Q: What surface does this minibinder cover on its target, a gluconate 2-dehydrogenase subunit 3 family protein?

Target: MDRRDFVRQVGLGLIATAVGGGSMLLTPRQARAQDAPFNVLKTDEVALLEAFAEVLLPGAAAAGVAHFIDYHLAQPPPDCLLMLRYLDIPPPYAPFYSSGLGNLEALSQRLYAQDFTGIDAAQRRALVASIVGGQPEGWQGFPAPLFYFALRSDAVDVVYGTEEGFEKLGVPYMAHIAPPSKW

Starting binder: SDFYKEFFRLLLELMEAESDEERERIVRELLELVEESDLPEEIKIEFRNIVYEMDEYQKKKRKQ

Co-folded model of the target and the binder:
């Protein structure tokens, strides 16, 4: 049986992107390097997400964390690799990211009177430290530490592109695909 | 799957810890959970870093 299928491509951290007038399977890093378009995240959300993720895990922006999240926000929930699915949080997941990024921007405005992308590295670190284990004043909806954990976990998946992605989906690691029935 | 849910549950408990003794116990449980997992070492390092950052936050929050 041919083991080159969609599950293998997803399991290697590949995402389907619209580049060069067609759909290509690229790593999130490759998709970012080629400036692949986004389907769910807005331009300002991408910039904010990358800046935030870079504080959480250096290298996450260049690794394509925004393309990774954008792709999986567009997938049916059973195919989604985002941490929220593994926490049994009900879909859809796009509102979590949009509202979380909105909370992040509002917090930056309250603390520094500037966009999060416009404050310096020390200010960004201090702001992010405030959501690690607490609920900053004015943060609305879900707990701020959930946003911290979810985004950091998604960044880890992107940077390390690992066998763990297969386990999150309940599929075997791609070295071999076992037959569906056995015993 | 059970790892992520248990890890996050313990993180929430860490946020609610009311003493240094309780905080230290929960940190040990989190680190043990990571160690006993079958995650790649690079991933274990990052989850331990989450625990350390949350622990530092809770220590600072408790100080007057």
């Amino acid at each position: 049986m041919d083991r080159r299928d969609f599950v293998r491509q997803v399991g290697l951290g590949l995402i389907a992107t619209a580049v060069g007038g067609g759909s290509m399977l690229l790593t999130p890093r490759q998709a970012r390097a080629q400036d692949a378009p986004f389907n769910v995240l807005k331009t300002d959300e991408v910039a904010l997400l990358e800046a935030f993720a870079e504080v959480l895990l250096p290298g996450a922006a260049a690794a394509g964390v925004a393309h990774f999240i954008d792709y999986h926000l567009a997938q049916p929930p059973p195919d989604c690799l985002l941490m929220l699915r593994y926490l049994d949080i009900p879909p859809p997941y796009a509102p979590f990211y949009s509202s979380g990024l909105g909370n992040l921007e509002a917090l930056s405005q309250r603390l520094y009177a500037q966009d999060f992308t416009g404050i310096d590295a020390a200010q960004r670190r201090a702001l992010v430290a405030s959501i690690v284990g607490g609920q900053p004043e004015g943060w609305q909806g879900f707990p701020a530490p959930l946003f911290y954990f979810a985004l950091r976990s998604d960044a880890v998946d992107v940077v390390y592109g690992t066998e763990e992605g297969f386990e999150k989906l309940g599929v075997p690691y791609m070295a071999h695909i076992a037959p569906p029935s056995k015993w | 799957s059970d790892f992520y849910k248990e890890f996050f549950r313990l993180l929430l408990e860490l946020m609610e810890a009311e003493s240094d003794e309780e905080r230290e116990r929960i940190v040990r449980e989190l680190l043990e959970l990571v160690e006993e997992s079958d995650l790649p070492e690079e991933i274990k390092i990052e989850f331990r870093n989450i625990v350390y950052e949350m622990d530092e936050y809770q220590k600072k929050k408790r100080k007057q």

A: A largely helical, hydrophobic patch that includes M83, Y86, L87, V132, P145, F149 and V156, with charged D88 and R152 alongside. The binder lays its first and third helices across it. The structures and binding changes all come from computation, with nothing measured in the lab. Residues we discuss numbered above 64 are the target's, and the rest are the binder's. Each mutant is compared with the parent sequence, the best design up to that point.

Q: What does F7H do to the binder's affinity for the target?

A: It lowers the predicted affinity. F7, in the first helix, rests against the target's F149. Histidine only grazes that ring, and the binder shifts. A smaller, more polar ring probably makes a poorer partner for phenylalanine.

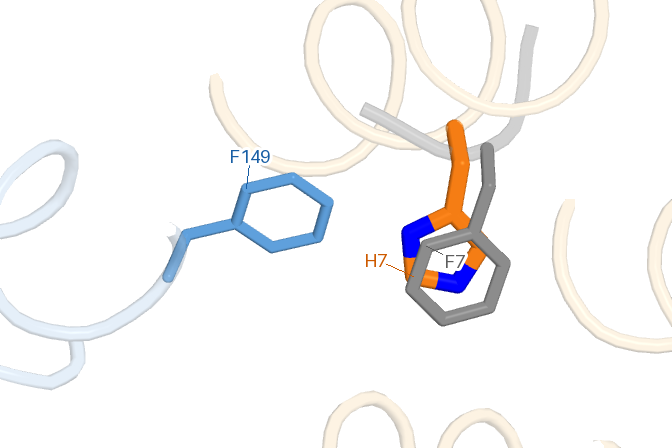
F7H beside the target's F149, with the old side chain gray, the new one orange and target residues blue. In every panel, a dashed line is a polar contact in that particular model; the text follows the consensus of the predictions, so the two can differ.

Q: I'm worried K5F/Y57G might wreck binding. Should I be?

A: Yes, binding is predicted to worsen. K5 lies against L87 and forms a salt bridge with D88, which phenylalanine cannot do. In the third helix, Y57 covers A129, S130 and V132 through G134, while glycine hardly reaches G133. The binder shifts, and either mutation could be responsible.

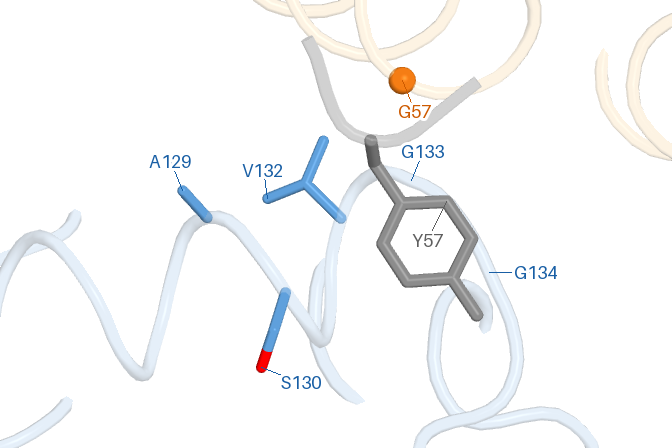
Y57G with the target's A129, S130, V132, G133 and G134.

Q: In which direction does K5H push binding?

A: Downward, in the prediction. Histidine keeps contact with L87 and D88, hydrogen bonding to the backbone of L87 and to D88, but the salt bridge goes. That suggests the acidic D88 prefers a fully charged partner.

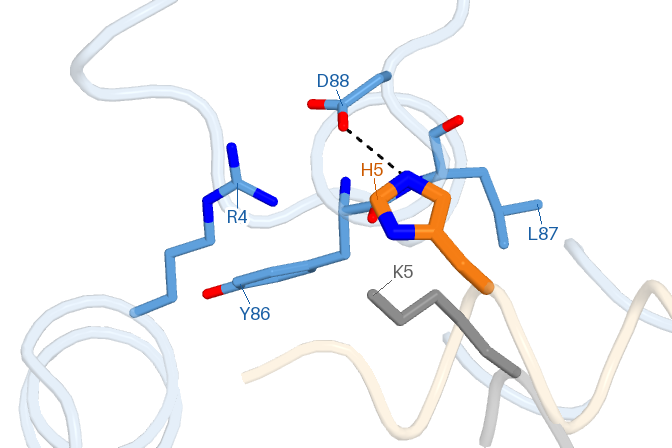
K5H with the target's Y86, L87 and D88.

Q: How would you rate F8L?

A: Most likely harmful to predicted binding. Leucine meets the same L87, L146 and F149 as F8, but the binder's L11 loses F149, E42 loses Y160, and E46 loses its hydrogen bond to Y160. The larger ring may help seat both helices.

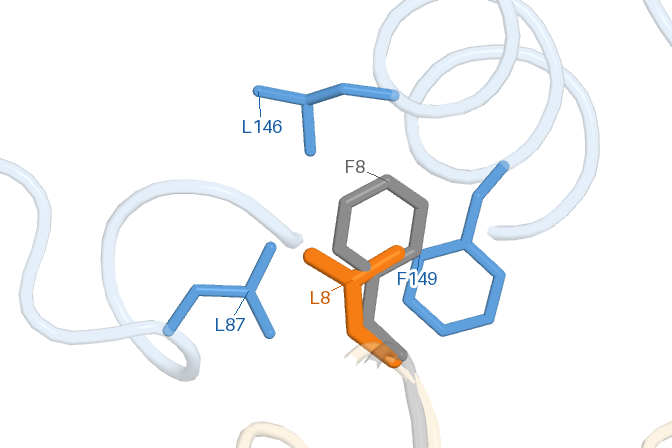
F8L with the target's L87, L146 and F149, the old binder overlaid on the new pose.

Q: How does F47K look for binding?

A: Very poor: predicted binding deteriorates sharply. F47 sits against F149 from the third helix. With lysine, the binder has no reliable placement to read contacts from, though a charge on this hydrophobic surface is plausibly costly.

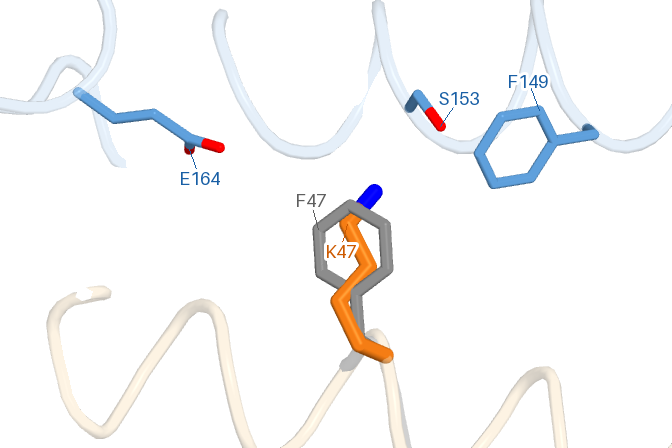
F47K with the target's F149, S153 and E164, the mutant overlaid on the earlier pose.

Q: What does Y4N do to affinity?

A: It greatly lowers the predicted affinity. Y4 spans the target's M83 and Y86, whereas asparagine reaches only M83. A short polar side chain apparently cannot replace the ring's broad surface.

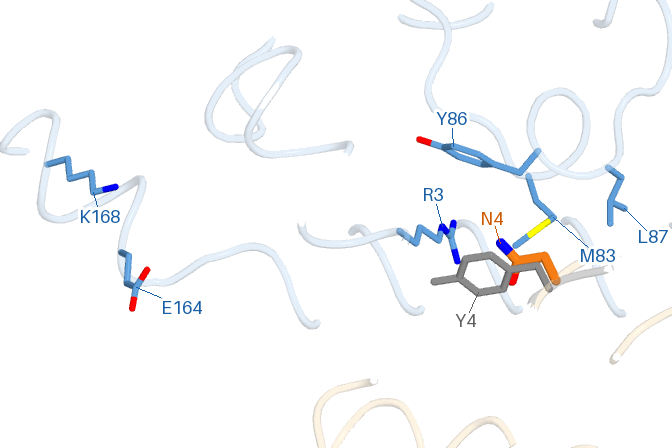
Y4N with target residues including M83, Y86 and L87.

Q: Should I worry that Y57V might wreck binding?

A: No, it is predicted to enhance it. Valine keeps V132 and G133 but gives up A129, S130 and G134. The binder's I50 gains Y148 and M15 moves from G133 to G134, while M54 and Q58 lose G133. A compact hydrophobic group may let the helix settle better, although the contacts alone don't explain the gain. Y57V joins the parent sequence.

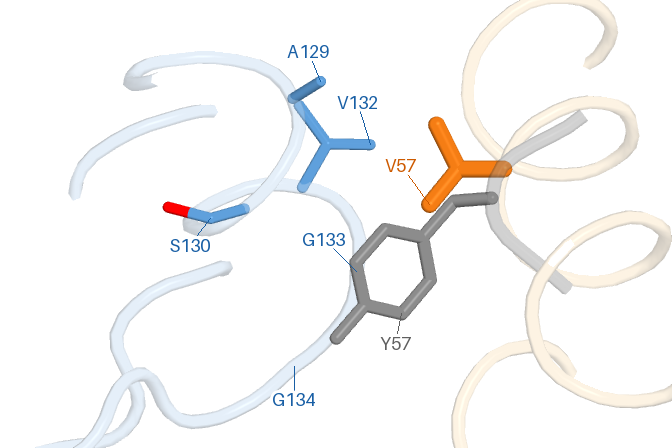
Y57V with the target's A129, S130, V132, G133 and G134.

Q: Which way does F47R push binding?

A: Steeply downward, by the prediction. Arginine leaves F149 and only brushes M83 and S153. The binder shifts, with F8 losing L87 and I43 losing V156. As with lysine, positive charge seems ill suited to this site.

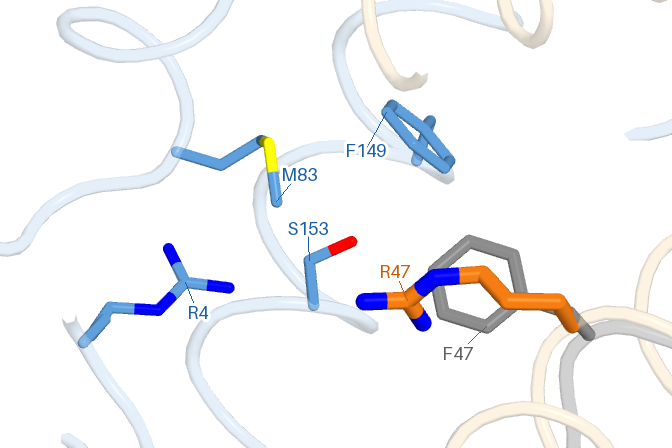
F47R with the target's M83, F149 and S153.

Q: What is your rating of M15Q?

A: Beneficial, most likely: predicted binding improves. M15, in the first helix, touches G134 and P145. Glutamine keeps both and adds G133, and the binder's L12 now meets P145. An amide of similar length may suit the exposed backbone of this glycine-rich stretch. M15Q is carried forward.

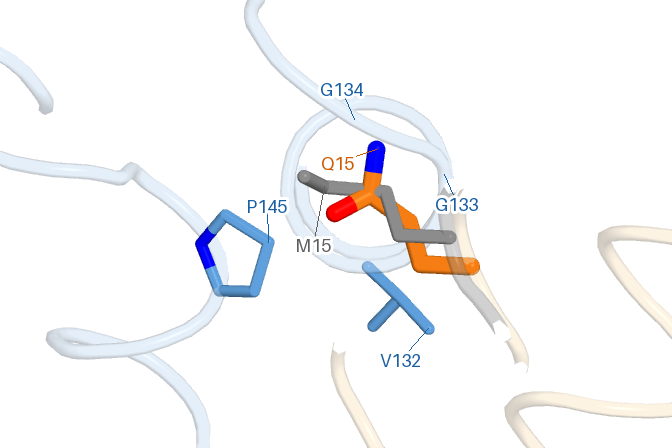
M15Q with the target's V132, G133, G134 and P145.

Q: How does E46M/F47Y look?

A: Very poor, with a large fall in predicted binding. E46 forms a salt bridge with R152, lies against V156 and Y160, and hydrogen bonds to Y160. Methionine holds no lasting contact, tyrosine only skims F149, and the binder docks differently. Losing the acid is a plausible cause, but the two mutations aren't separated.

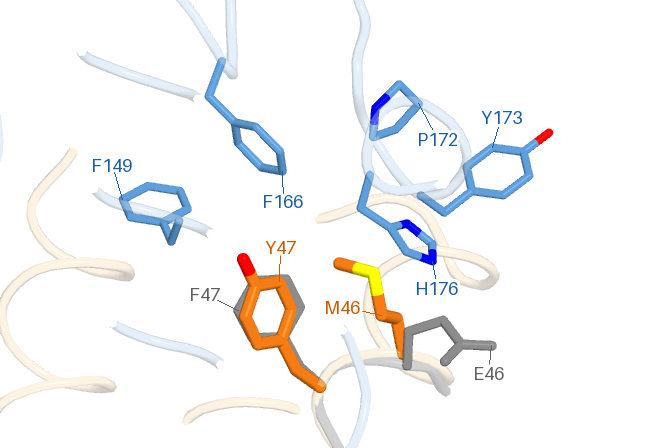
E46M/F47Y with the target's F149, F166 and Y173, the old binder overlaid on the new pose.

Q: What does M54Q do to affinity?

A: Nothing meaningful; predicted affinity holds steady. Position 54 trades a nonpolar contact with V132 for a hydrogen bond to its backbone, and the binder's Q15 gains one too. The binder shifts, with L11 losing F149, Q15 losing G134 and I50 losing Y148. Gains and losses may cancel, and the parent sequence keeps M54.

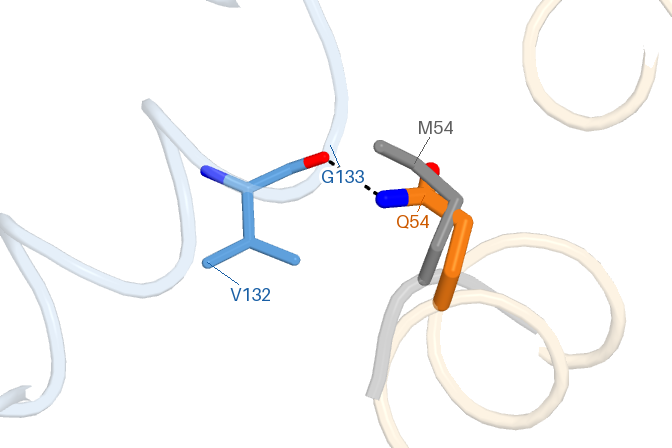
M54Q with the target's V132 and G133.

Q: Could P40H wreck binding?

A: No, it is predicted to leave binding about the same. In this binder loop, proline just grazes E167 and histidine just grazes E164, so the position seems peripheral. P40 stays.

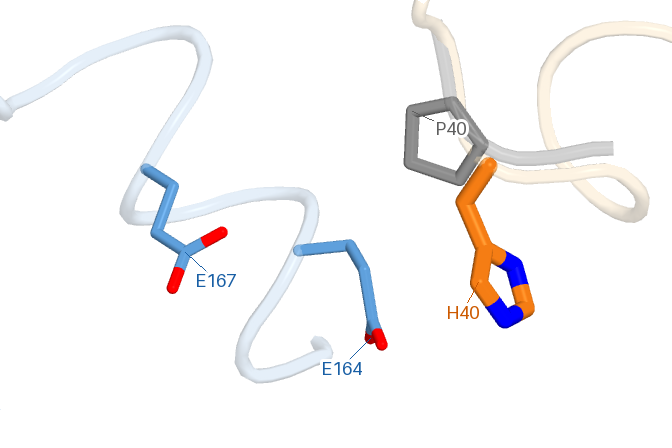
P40H with the target's E164 and E167.

Q: In which direction does E46R/E56A push binding?

A: Far downward, according to the prediction. The binder takes a different pose, where R46 touches M83, Y86 and D157 and hydrogen bonds to the backbone of L81 and S153. E56 has no stable target contact, and alanine only brushes L169. Repulsion between R46 and the target's R152 is the likelier cause, though neither mutation is tested alone.

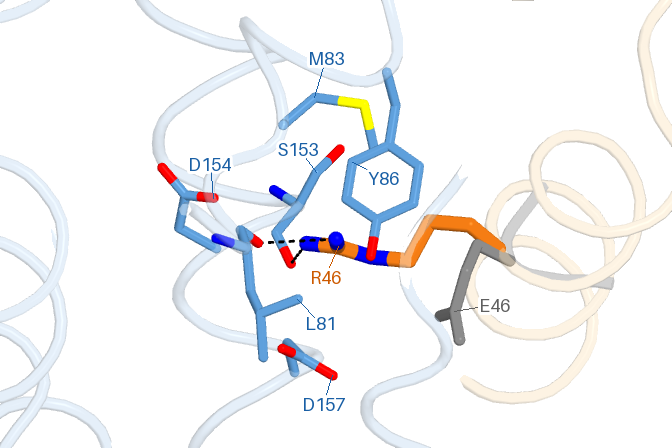
E46R with the target's L81, M83, Y86, S153 and D157, the old binder overlaid on the new pose.

Q: How do you rate V57H?

A: Probably harmful, as predicted binding drops. Valine sits against V132, while histidine meets Q135 in a different pose. With tyrosine also behind valine, this spot seems to prefer a small hydrophobic group to a ring.

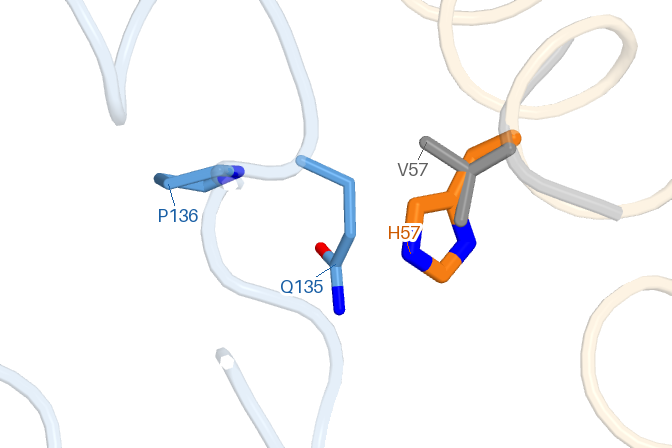
V57H with the target's Q135 and P136, the old binder overlaid on the new pose.

Q: How does L11S look for binding?

A: Very poor: predicted binding falls a long way. L11 leans on F149, but serine makes no lasting contact, and the binder's I50 loses F149 too. Leucine probably helps close the hydrophobic cluster around that ring.

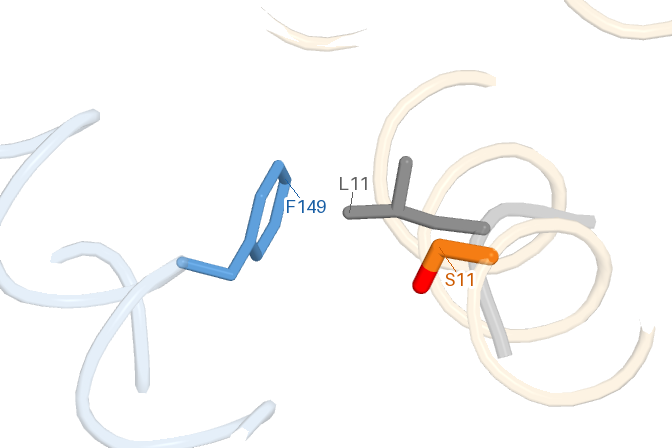
L11S with the target's F149.

Q: What does F47Y/I50M do to affinity?

A: It raises the predicted affinity. Tyrosine keeps the F149 contact and adds a hydrogen bond to S153. Methionine retains isoleucine's contacts with F149 and R152 but drops Y148, and the binder's Q15 hydrogen bonds to the backbone of V132. Neither mutation can be credited alone, though tyrosine working here points to E46M in the earlier pairing. Both enter the parent sequence.

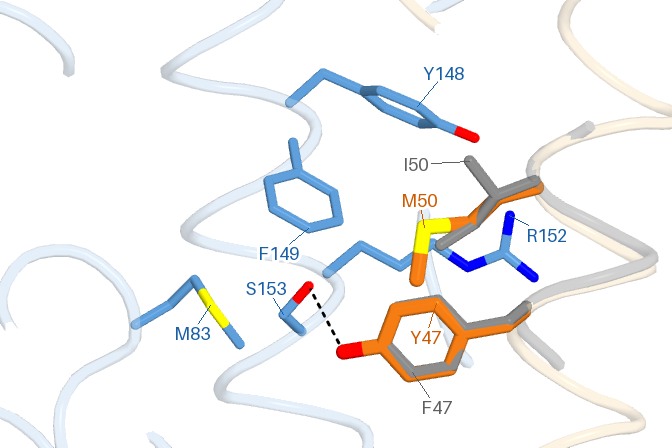
F47Y/I50M with the target's M83, Y148, F149, R152 and S153.

Q: Is there reason to fear N49E will wreck binding?

A: No, predicted binding is essentially unchanged. Asparagine and glutamate at this third-helix position both hardly reach R152, and no salt bridge appears. An opposite charge nearby is apparently not enough. N49 stays.

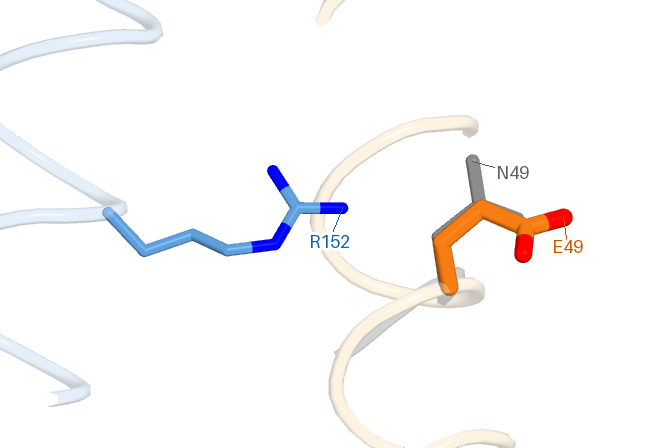
N49E with the target's R152.

Q: Which design comes out best overall?

A: The one carrying M15Q/F47Y/I50M/Y57V. It has a confidently modelled interface and is predicted to bind far better than the starting binder.

Final binder: SDFYKEFFRLLLELQEAESDEERERIVRELLELVEESDLPEEIKIEYRNMVYEMDEVQKKKRKQ

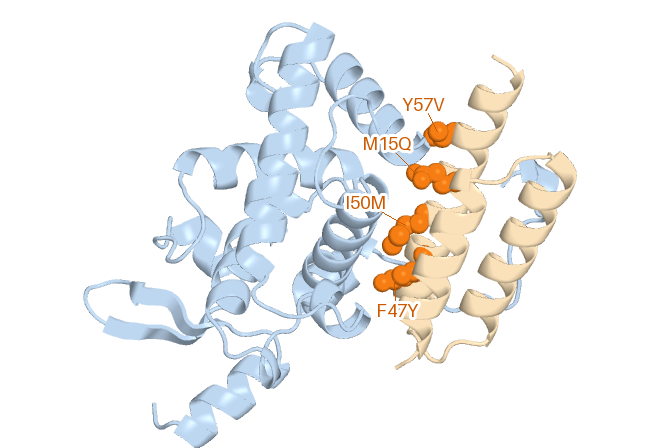
The final complex, with the target pale blue, the binder pale orange and the side chains that differ from the start as orange spheres.

Q: What does this target want from a binder?

A: The predictions favor a hydrophobic cluster around the target's F149, built from phenylalanines at binder positions 7 and 8, leucine at 11 and an uncharged aromatic at 47. The best version pairs Y47, which reaches S153, with M50. Y4 covers M83 and Y86.

Around that core, they favor K5 opposite D88 and probably an acid at 46 opposite R152, which also pairs with the binder's E53. Near V132 through G134, they favor glutamine at 15 and compact valine at 57. Positions 40, 49 and 54 tolerate the replacements tried.

They argue against smaller or more polar side chains at 4, 7, 8 and 11, positive charge at 47, rings at 57, and giving up the salt bridges from 5 and 46.